Researcher: This site on a peptidase inhibitor family I36 protein from Kribbella is made of loops, with aromatic side chains close to acidic ones. A binder has to cover greasy surface while satisfying the charges nearby.

The target: MKKALLRSAAALVVLAAATLSGAPAASAGSCVGSMCGTVVNQTSLGMRVAMGWCSEDDRYEPLGSSCPSGIRGLSPHSTTDGWGDVDAYEIPYRCTFWVDIKNFWGWEGTKVQGAGWYKIDTDDVAYIRNYECRGV

The starting minibinder, 77 residues long: MKRIETPYFILEIDGDNVTLYPSADGYLLVSRDGRKVLRFKESLMEMLAAAYESSADPDETARKIYRILLKGLRRAQ

Predicted starting complex, target first:
């Protein structure tokens, strides 16, 4: 594991050039200052998040709904920090997640949630602490 | 309707009537009926105001800030 640091530096240069060339749509009006909806996957399970959502008042949708949009994969032990405003996270079929949400005002209580898409607000950081999936 | 004004921030967004008052060490956000009061630091209000003033979509940002403030008021009591 030798030259990873050099490749990391080269990746940063490429990333900076890419951001200059036009990622305004990702950041335009989605965050409040530096506060962006964020998901931190602290588990060994890969998961999905949505960068778009159909309505501010809709807090939950079943799997297969067309309400979530801009769906992206979030690797195990990874964060969406730097992605822009994330609107929702997915809990897969036959899975239960333990989720802690921190917002502008502090921590909410731990949530135990089943399958579906769950909307988060712009000031929310959702920490996926643990999971349990049946038949996997 | 929307009415936003102060050195910091004040609201009547989406027809909900809340009032922001400065205080000795921060701000008070008071519900229309006076039953809920949220006290918070000036530094937090400055952050929200800066986000609003630098926003590419001020109306959307104001609605998001309003939702953040309402969330705080609902927790207050």

Modeller: All the structures and binding effects here come from computation, not measurement. Initially, the binder's third strand and both helices surround target Phe104 and Trp105, the helices also meet target Val32, and the second helix offers basic residues to the target's acids.

Researcher: What happens with binder Lys41 to Pro?

Modeller: Lys41, in the third strand, has no steady target contact. The prediction is essentially unchanged, so the parent sequence, the best so far, stays. Proline makes no lasting contact either.

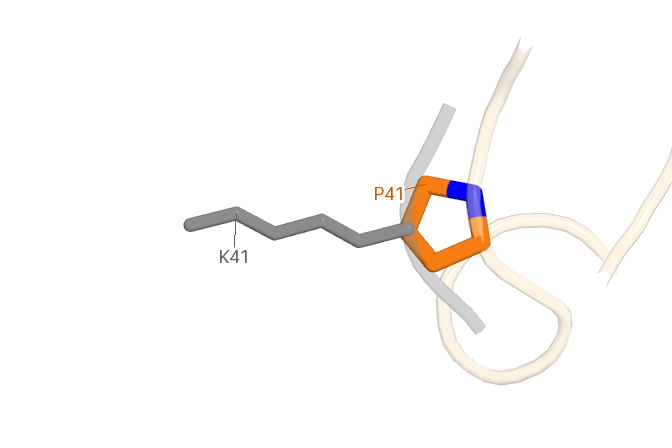
Lys41 to Pro, with no target residue near enough to draw; close-ups show old side chains gray, new ones orange and target residues blue. Each close-up shows one of several predicted models, with close polar atoms joined by dashes; the text counts only contacts that most of the models share.

Researcher: And Leu44 to Gln, where the first helix rests against target Phe104?

Modeller: That comes out ahead in the prediction and becomes the parent sequence. Glutamine still touches Phe104, and binder Met47 gains target Met35. A polar tip may suit this edge of the greasy patch.

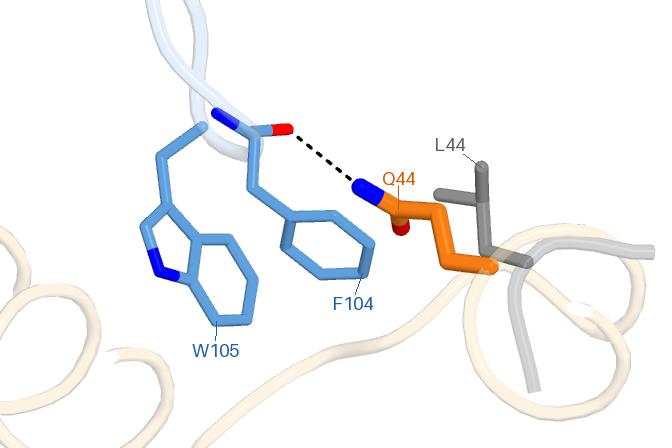
Leu44 to Gln, with target Phe104 and Trp105.

Researcher: What about Ile68 to Arg, in the second helix?

Modeller: Ile68 touches target Phe104 and Asp123, and its backbone hydrogen-bonds to target Trp105. The variant is much less likely to bind, by the model. Arginine keeps that bond and forms a salt bridge with Asp123, but leaves Phe104. The charge pair apparently cannot replace nonpolar contact here.

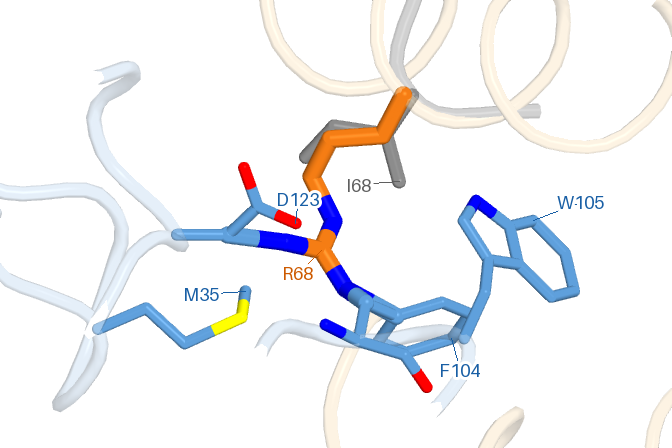
Ile68 to Arg, with target Met35, Phe104, Trp105 and Asp123.

Researcher: Suppose Lys41 to Pro, Lys64 to Leu and Leu69 to Phe come together?

Modeller: Lys41 has no steady partner. In the second helix, Lys64 lies against target Val32, hydrogen-bonds to Ser30 and Thr122 and pairs with Asp85, while Leu69 touches target Trp105. The prediction puts this variant ahead, and all three mutations carry forward. Leu64 covers Ser30, Val32 and Thr122 without polar bonds, and Phe69 meets Trp105. Binder Leu29 also reaches Trp105, and Arg63 pairs with target Glu56. Better nonpolar cover may help, but no single mutation can take the credit.

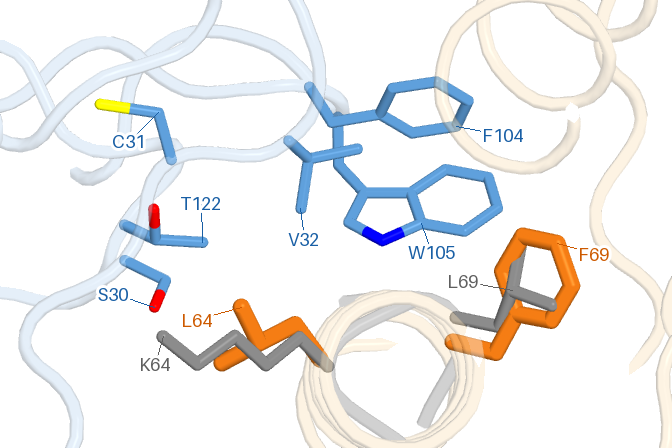
Lys64 to Leu and Leu69 to Phe, with target Ser30, Val32, Phe104, Trp105 and Thr122.

Researcher: Leu48, in the first helix, touches target Phe104. How does Leu48 to Phe fare?

Modeller: It falls behind in the prediction. The ring adds target Val32 and Met35, but binder Phe40 loses Phe104, and Gln44 loses a hydrogen bond to that residue's backbone. The bulk probably displaces its neighbors.

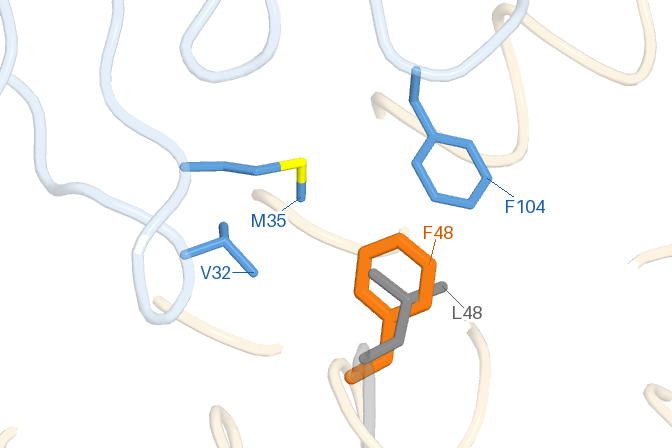
Leu48 to Phe, with target Val32, Met35 and Phe104.

Researcher: And Leu38 to Phe, Arg63 to Met and Ile68 to Val?

Modeller: On the target, Leu38 meets Trp105, Arg63 pairs with Glu56, and Ile68 contacts Phe104, Trp105 and Asp123. By the model, binding becomes far less likely. Phe38 keeps Trp105, but Met63 loses the salt bridge and the shorter Val68 no longer rests against Trp105's side chain. Any of these changes could contribute.

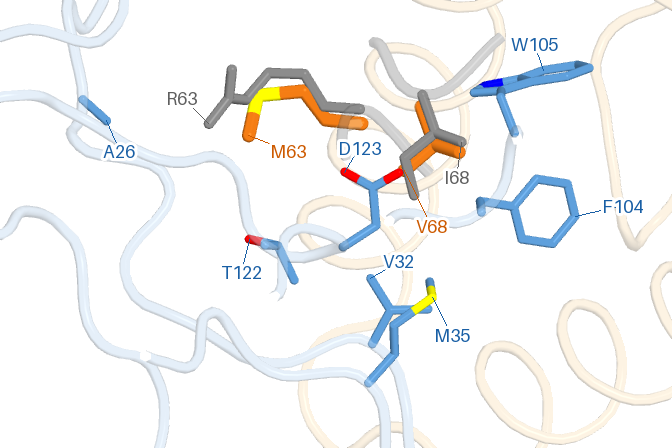
Ile68 to Val and Arg63 to Met, with target residues including Val32, Phe104, Trp105 and Asp123.

Researcher: What does Phe69 to Lys do, beside target Trp105?

Modeller: It comes out far behind in the prediction, with no reliable binding arrangement. Leucine and phenylalanine both fit here, so burying a charge is the likely trouble.

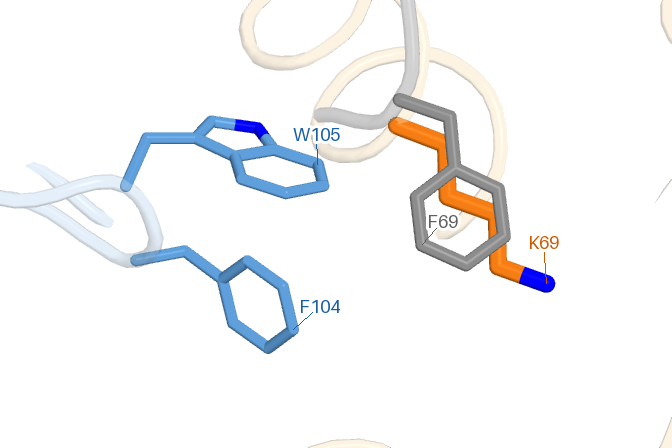
Phe69 to Lys, overlaid on the parent's pose, with target Phe104 and Trp105.

Researcher: How about Arg39 to Phe, in the third strand?

Modeller: Arg39 only grazes target Trp105. The variant is more likely to bind, by the model, and is the new parent sequence. Phenylalanine also just brushes Trp105, while binder Arg75 gains a salt bridge with target Glu108 and Phe69 loses Trp105. The benefit may be indirect, since the ring adds no substantial contact.

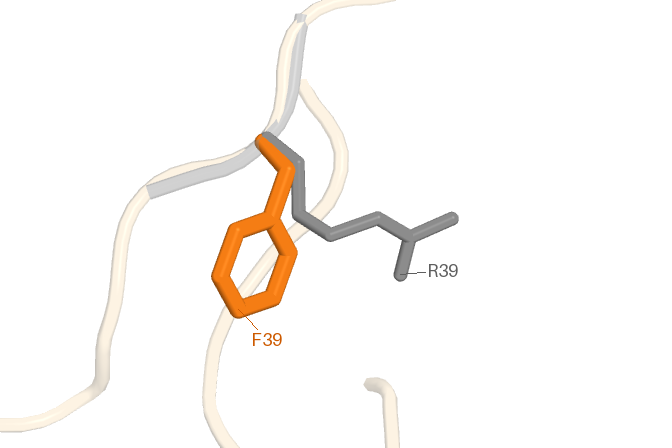
Arg39 to Phe, with no target residue close enough to show.

Researcher: And Tyr27 to Arg, a second-strand position without steady target contact?

Modeller: The prediction leaves it far behind. Arginine finds no partner, and although binder Phe69 and Lys71 gain target Trp105, Leu29 loses it, and Phe40 and Phe69 leave target Phe104. Tyrosine may support the sheet that positions these residues.

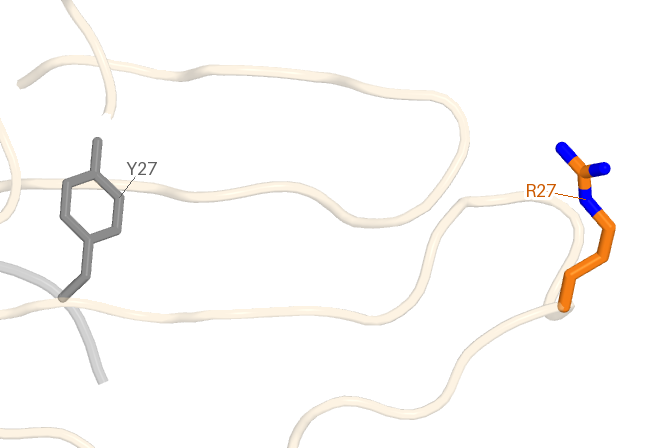
Tyr27 to Arg, with no target residue in drawing range.

Researcher: What of Ser31 to Tyr, Ala56 to Ser and Leu64 to Lys?

Modeller: Binder Ser31 and Ala56 sit in loops without steady target contacts, while Leu64 covers target Ser30, Val32 and Thr122. This combination is much less likely to bind, by the model. Lys64 recovers its polar bonds, Ser56 skims target Gly29, and Tyr31 has no partner. The binder shifts, losing contacts from Leu29 and Phe69 to the target's aromatics, though the responsible mutation is unclear.

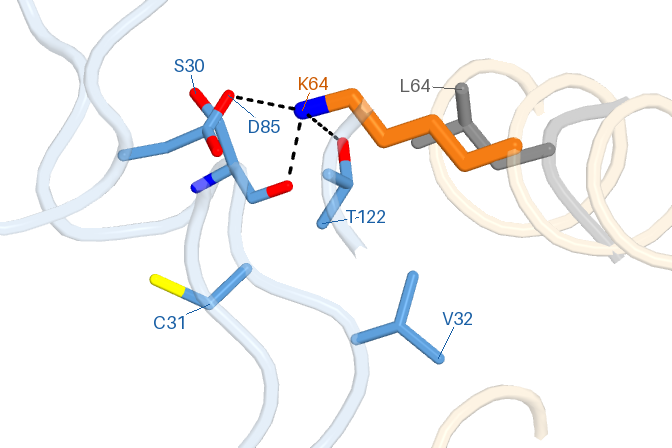
Leu64 to Lys, with target Ser30, Cys31, Val32, Asp85 and Thr122.

Researcher: And Pro22 to Ile, Tyr27 to Arg and Leu64 to Lys?

Modeller: Of these, only Leu64 steadily touches the target, around Val32. The variant comes out behind in the prediction, though by less than Tyr27 to Arg alone. Ile22 and Arg27 have no partners, and Lys64 again pairs with target Asp85. The binder shifts, and the aromatic contacts lost with Arg27 alone disappear again, suggesting a shared cause.

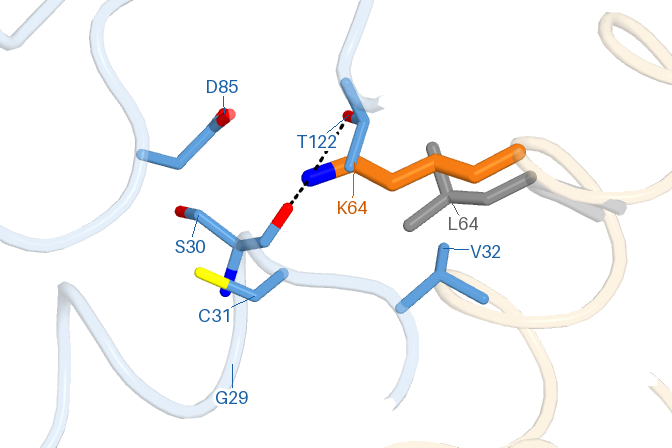
Leu64 to Lys, with target Gly29, Ser30, Cys31, Val32, Asp85 and Thr122.

Researcher: Arg67, in the second helix, forms a salt bridge with target Glu56. What about Arg67 to Lys?

Modeller: It draws roughly level in the prediction and is not kept. Lysine preserves the bridge despite a shifted pose, so either positive side chain seems to serve.

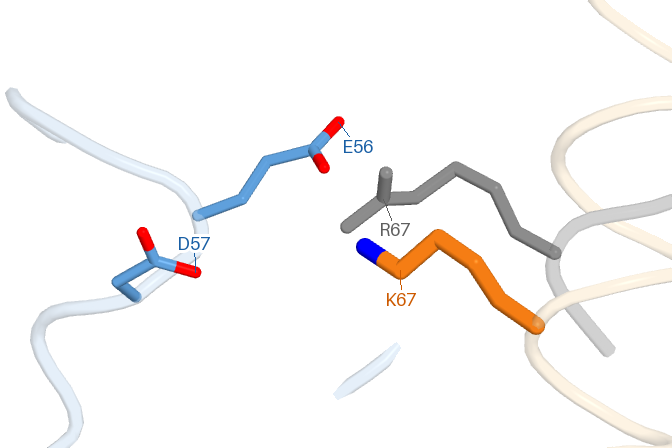
Arg67 to Lys, with target Glu56 and Asp57.

Researcher: What follows from Phe40 to Ser, Leu48 to Gly and Ile65 to Asn?

Modeller: Phe40 meets target Phe104 and Trp105, Leu48 meets Phe104, and Ile65 meets target Val32. Binding is far less likely, by the model, and no dependable pose emerges. Together these mutations strip away nonpolar surface, and glycine may also weaken the helix.

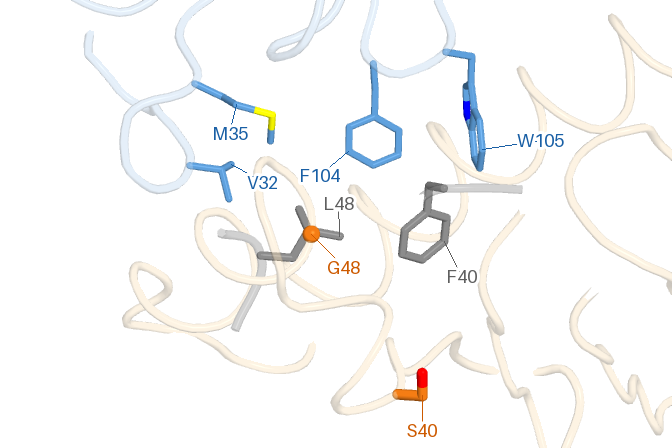
Leu48 to Gly and Phe40 to Ser, with target Val32, Met35, Phe104 and Trp105.

Researcher: And Ala56 to Ser alone, in its loop without a steady partner?

Modeller: The prediction hardly moves, and the parent sequence stands. The pose shifts and binder Phe69 regains target Trp105, but serine makes no lasting contact. This position seems to tolerate either small residue.

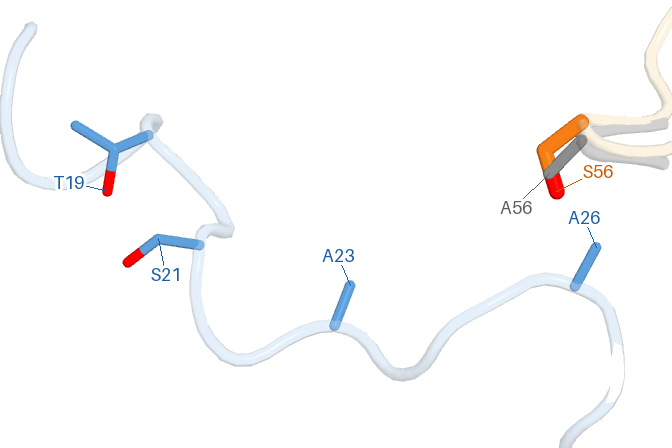
Ala56 to Ser, with target Thr19, Ser21, Ala23 and Ala26.

Researcher: And binder Ser31 to Tyr alone, also without a steady partner?

Modeller: That lands far behind in the prediction, so it could account for the earlier combination's decline. Tyrosine makes no steady contact, yet binder Leu29 loses target Trp105, Phe40 loses Phe104 and Leu64 loses Thr122. A large ring may disturb the binder's own structure.

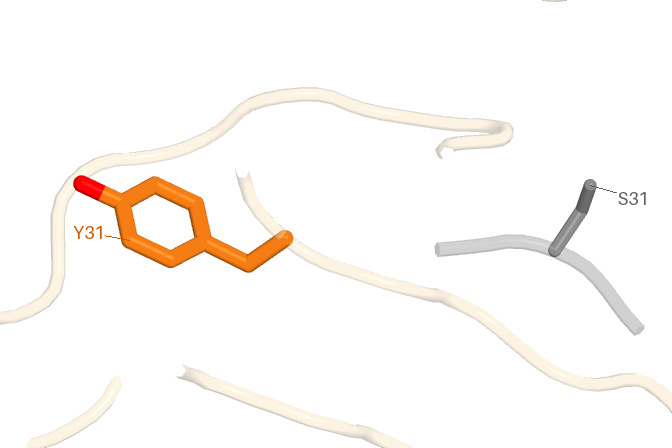
Ser31 to Tyr, with no target residue near enough to appear.

Researcher: What about Gln44 to Asp?

Modeller: Gln44 touches target Phe104 and hydrogen-bonds to its backbone. The variant is about as likely to bind, by the model, and is not adopted. In a shifted pose, aspartate keeps the contact without the bond, suggesting that polarity matters more here than that particular bond.

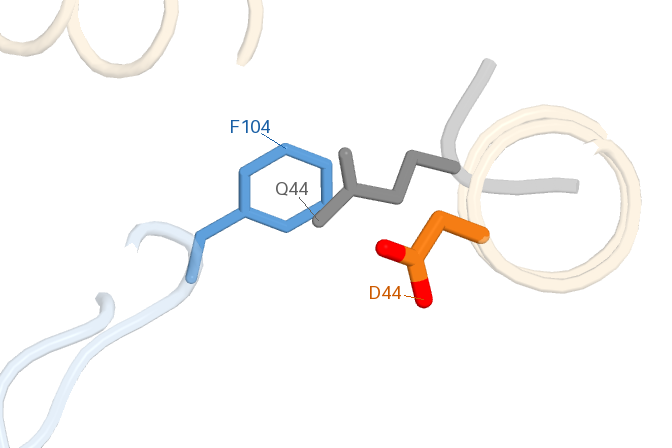
Gln44 to Asp, with target Phe104.

Researcher: Thr61, in the second helix, just brushes target Val32. How does Thr61 to Ile do?

Modeller: It trails far behind in the prediction. Isoleucine settles against Val32, but the binder moves, Ala51 and Ile65 lose Val32, and Leu64 loses target Ser30. The new contact seems to crowd out existing ones.

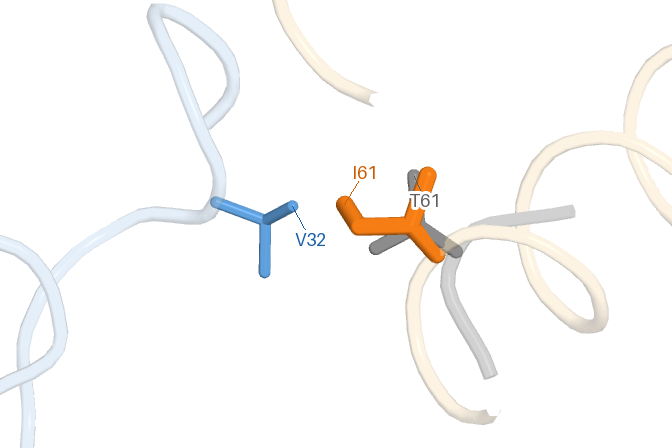
Thr61 to Ile, with target Val32.

Researcher: And Leu48 to Ala, Glu53 to Val and Arg75 to Pro?

Modeller: Leu48 touches target Phe104, Glu53 has no steady partner, and Arg75 pairs with target Glu108. The model makes this variant much less likely to bind and cannot place it with confidence. Lost nonpolar cover, a missing charge and proline in a helix are all plausible causes.

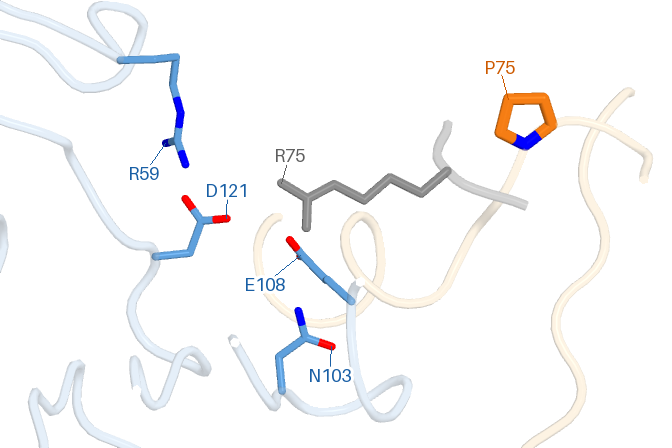
Arg75 to Pro, overlaid on the parent's pose, with target Arg59, Asn103, Glu108 and Asp121.

Researcher: What about Ala51 to Trp, where the first helix meets target Val32?

Modeller: In the prediction it comes out far behind. Tryptophan reaches target Val32, Met35 and Phe104, but the binder shifts, Met47 loses Met35, Leu29 loses target Trp105, and Gln44 loses its hydrogen bond. The space probably suits a small side chain.

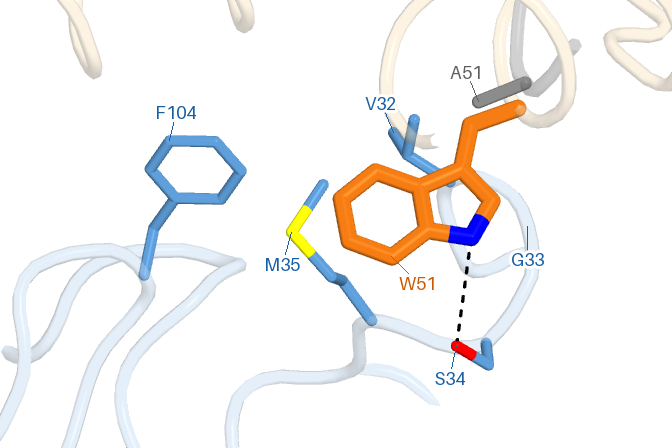
Ala51 to Trp, with target Val32, Gly33, Ser34, Met35 and Phe104.

Researcher: Which design is best overall?

Modeller: The one carrying Arg39 to Phe, Lys41 to Pro, Leu44 to Gln, Lys64 to Leu and Leu69 to Phe. It comes out far ahead of the start in the prediction, with a confidently modelled interface.

Its sequence: MKRIETPYFILEIDGDNVTLYPSADGYLLVSRDGRKVLFFPESQMEMLAAAYESSADPDETARLIYRIFLKGLRRAQ

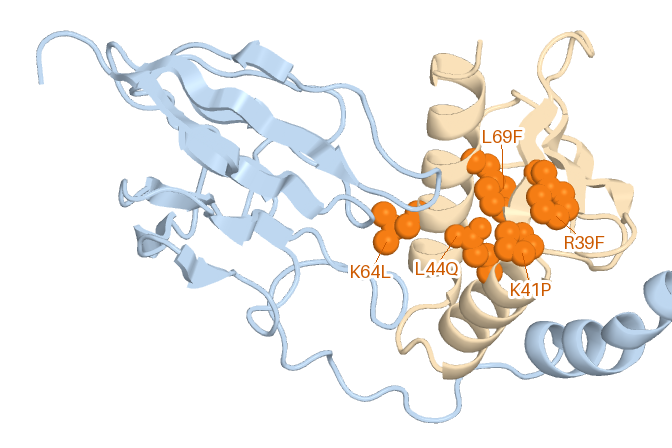
The whole final complex, with the target pale blue, the binder pale orange and side chains that differ from the start as orange spheres.

Researcher: So what does this target want from a binder?

Modeller: The predictions favor a close-fitting nonpolar cradle for target Phe104 and Trp105, built from binder Leu29, Leu38, Phe40, Met47, Leu48, Ile68 and Phe69, with a polar residue at 44. Target Val32 is best served by small Ala51 alongside Leu64 and Ile65. Around these, positive side chains meet the acids: binder Arg63 and arginine or lysine at 67 for target Glu56, Lys71 for Asp121, Asp123 and Asp124, and Arg75 for Glu108.

Behind the interface, the predictions favor Tyr27, Ser31 and Phe39, despite their making little or no target contact. They disfavor positive charge at 68 or 69, stripping the cradle, and extra bulk at 48, 51 or 61, where new contacts come at the expense of existing ones.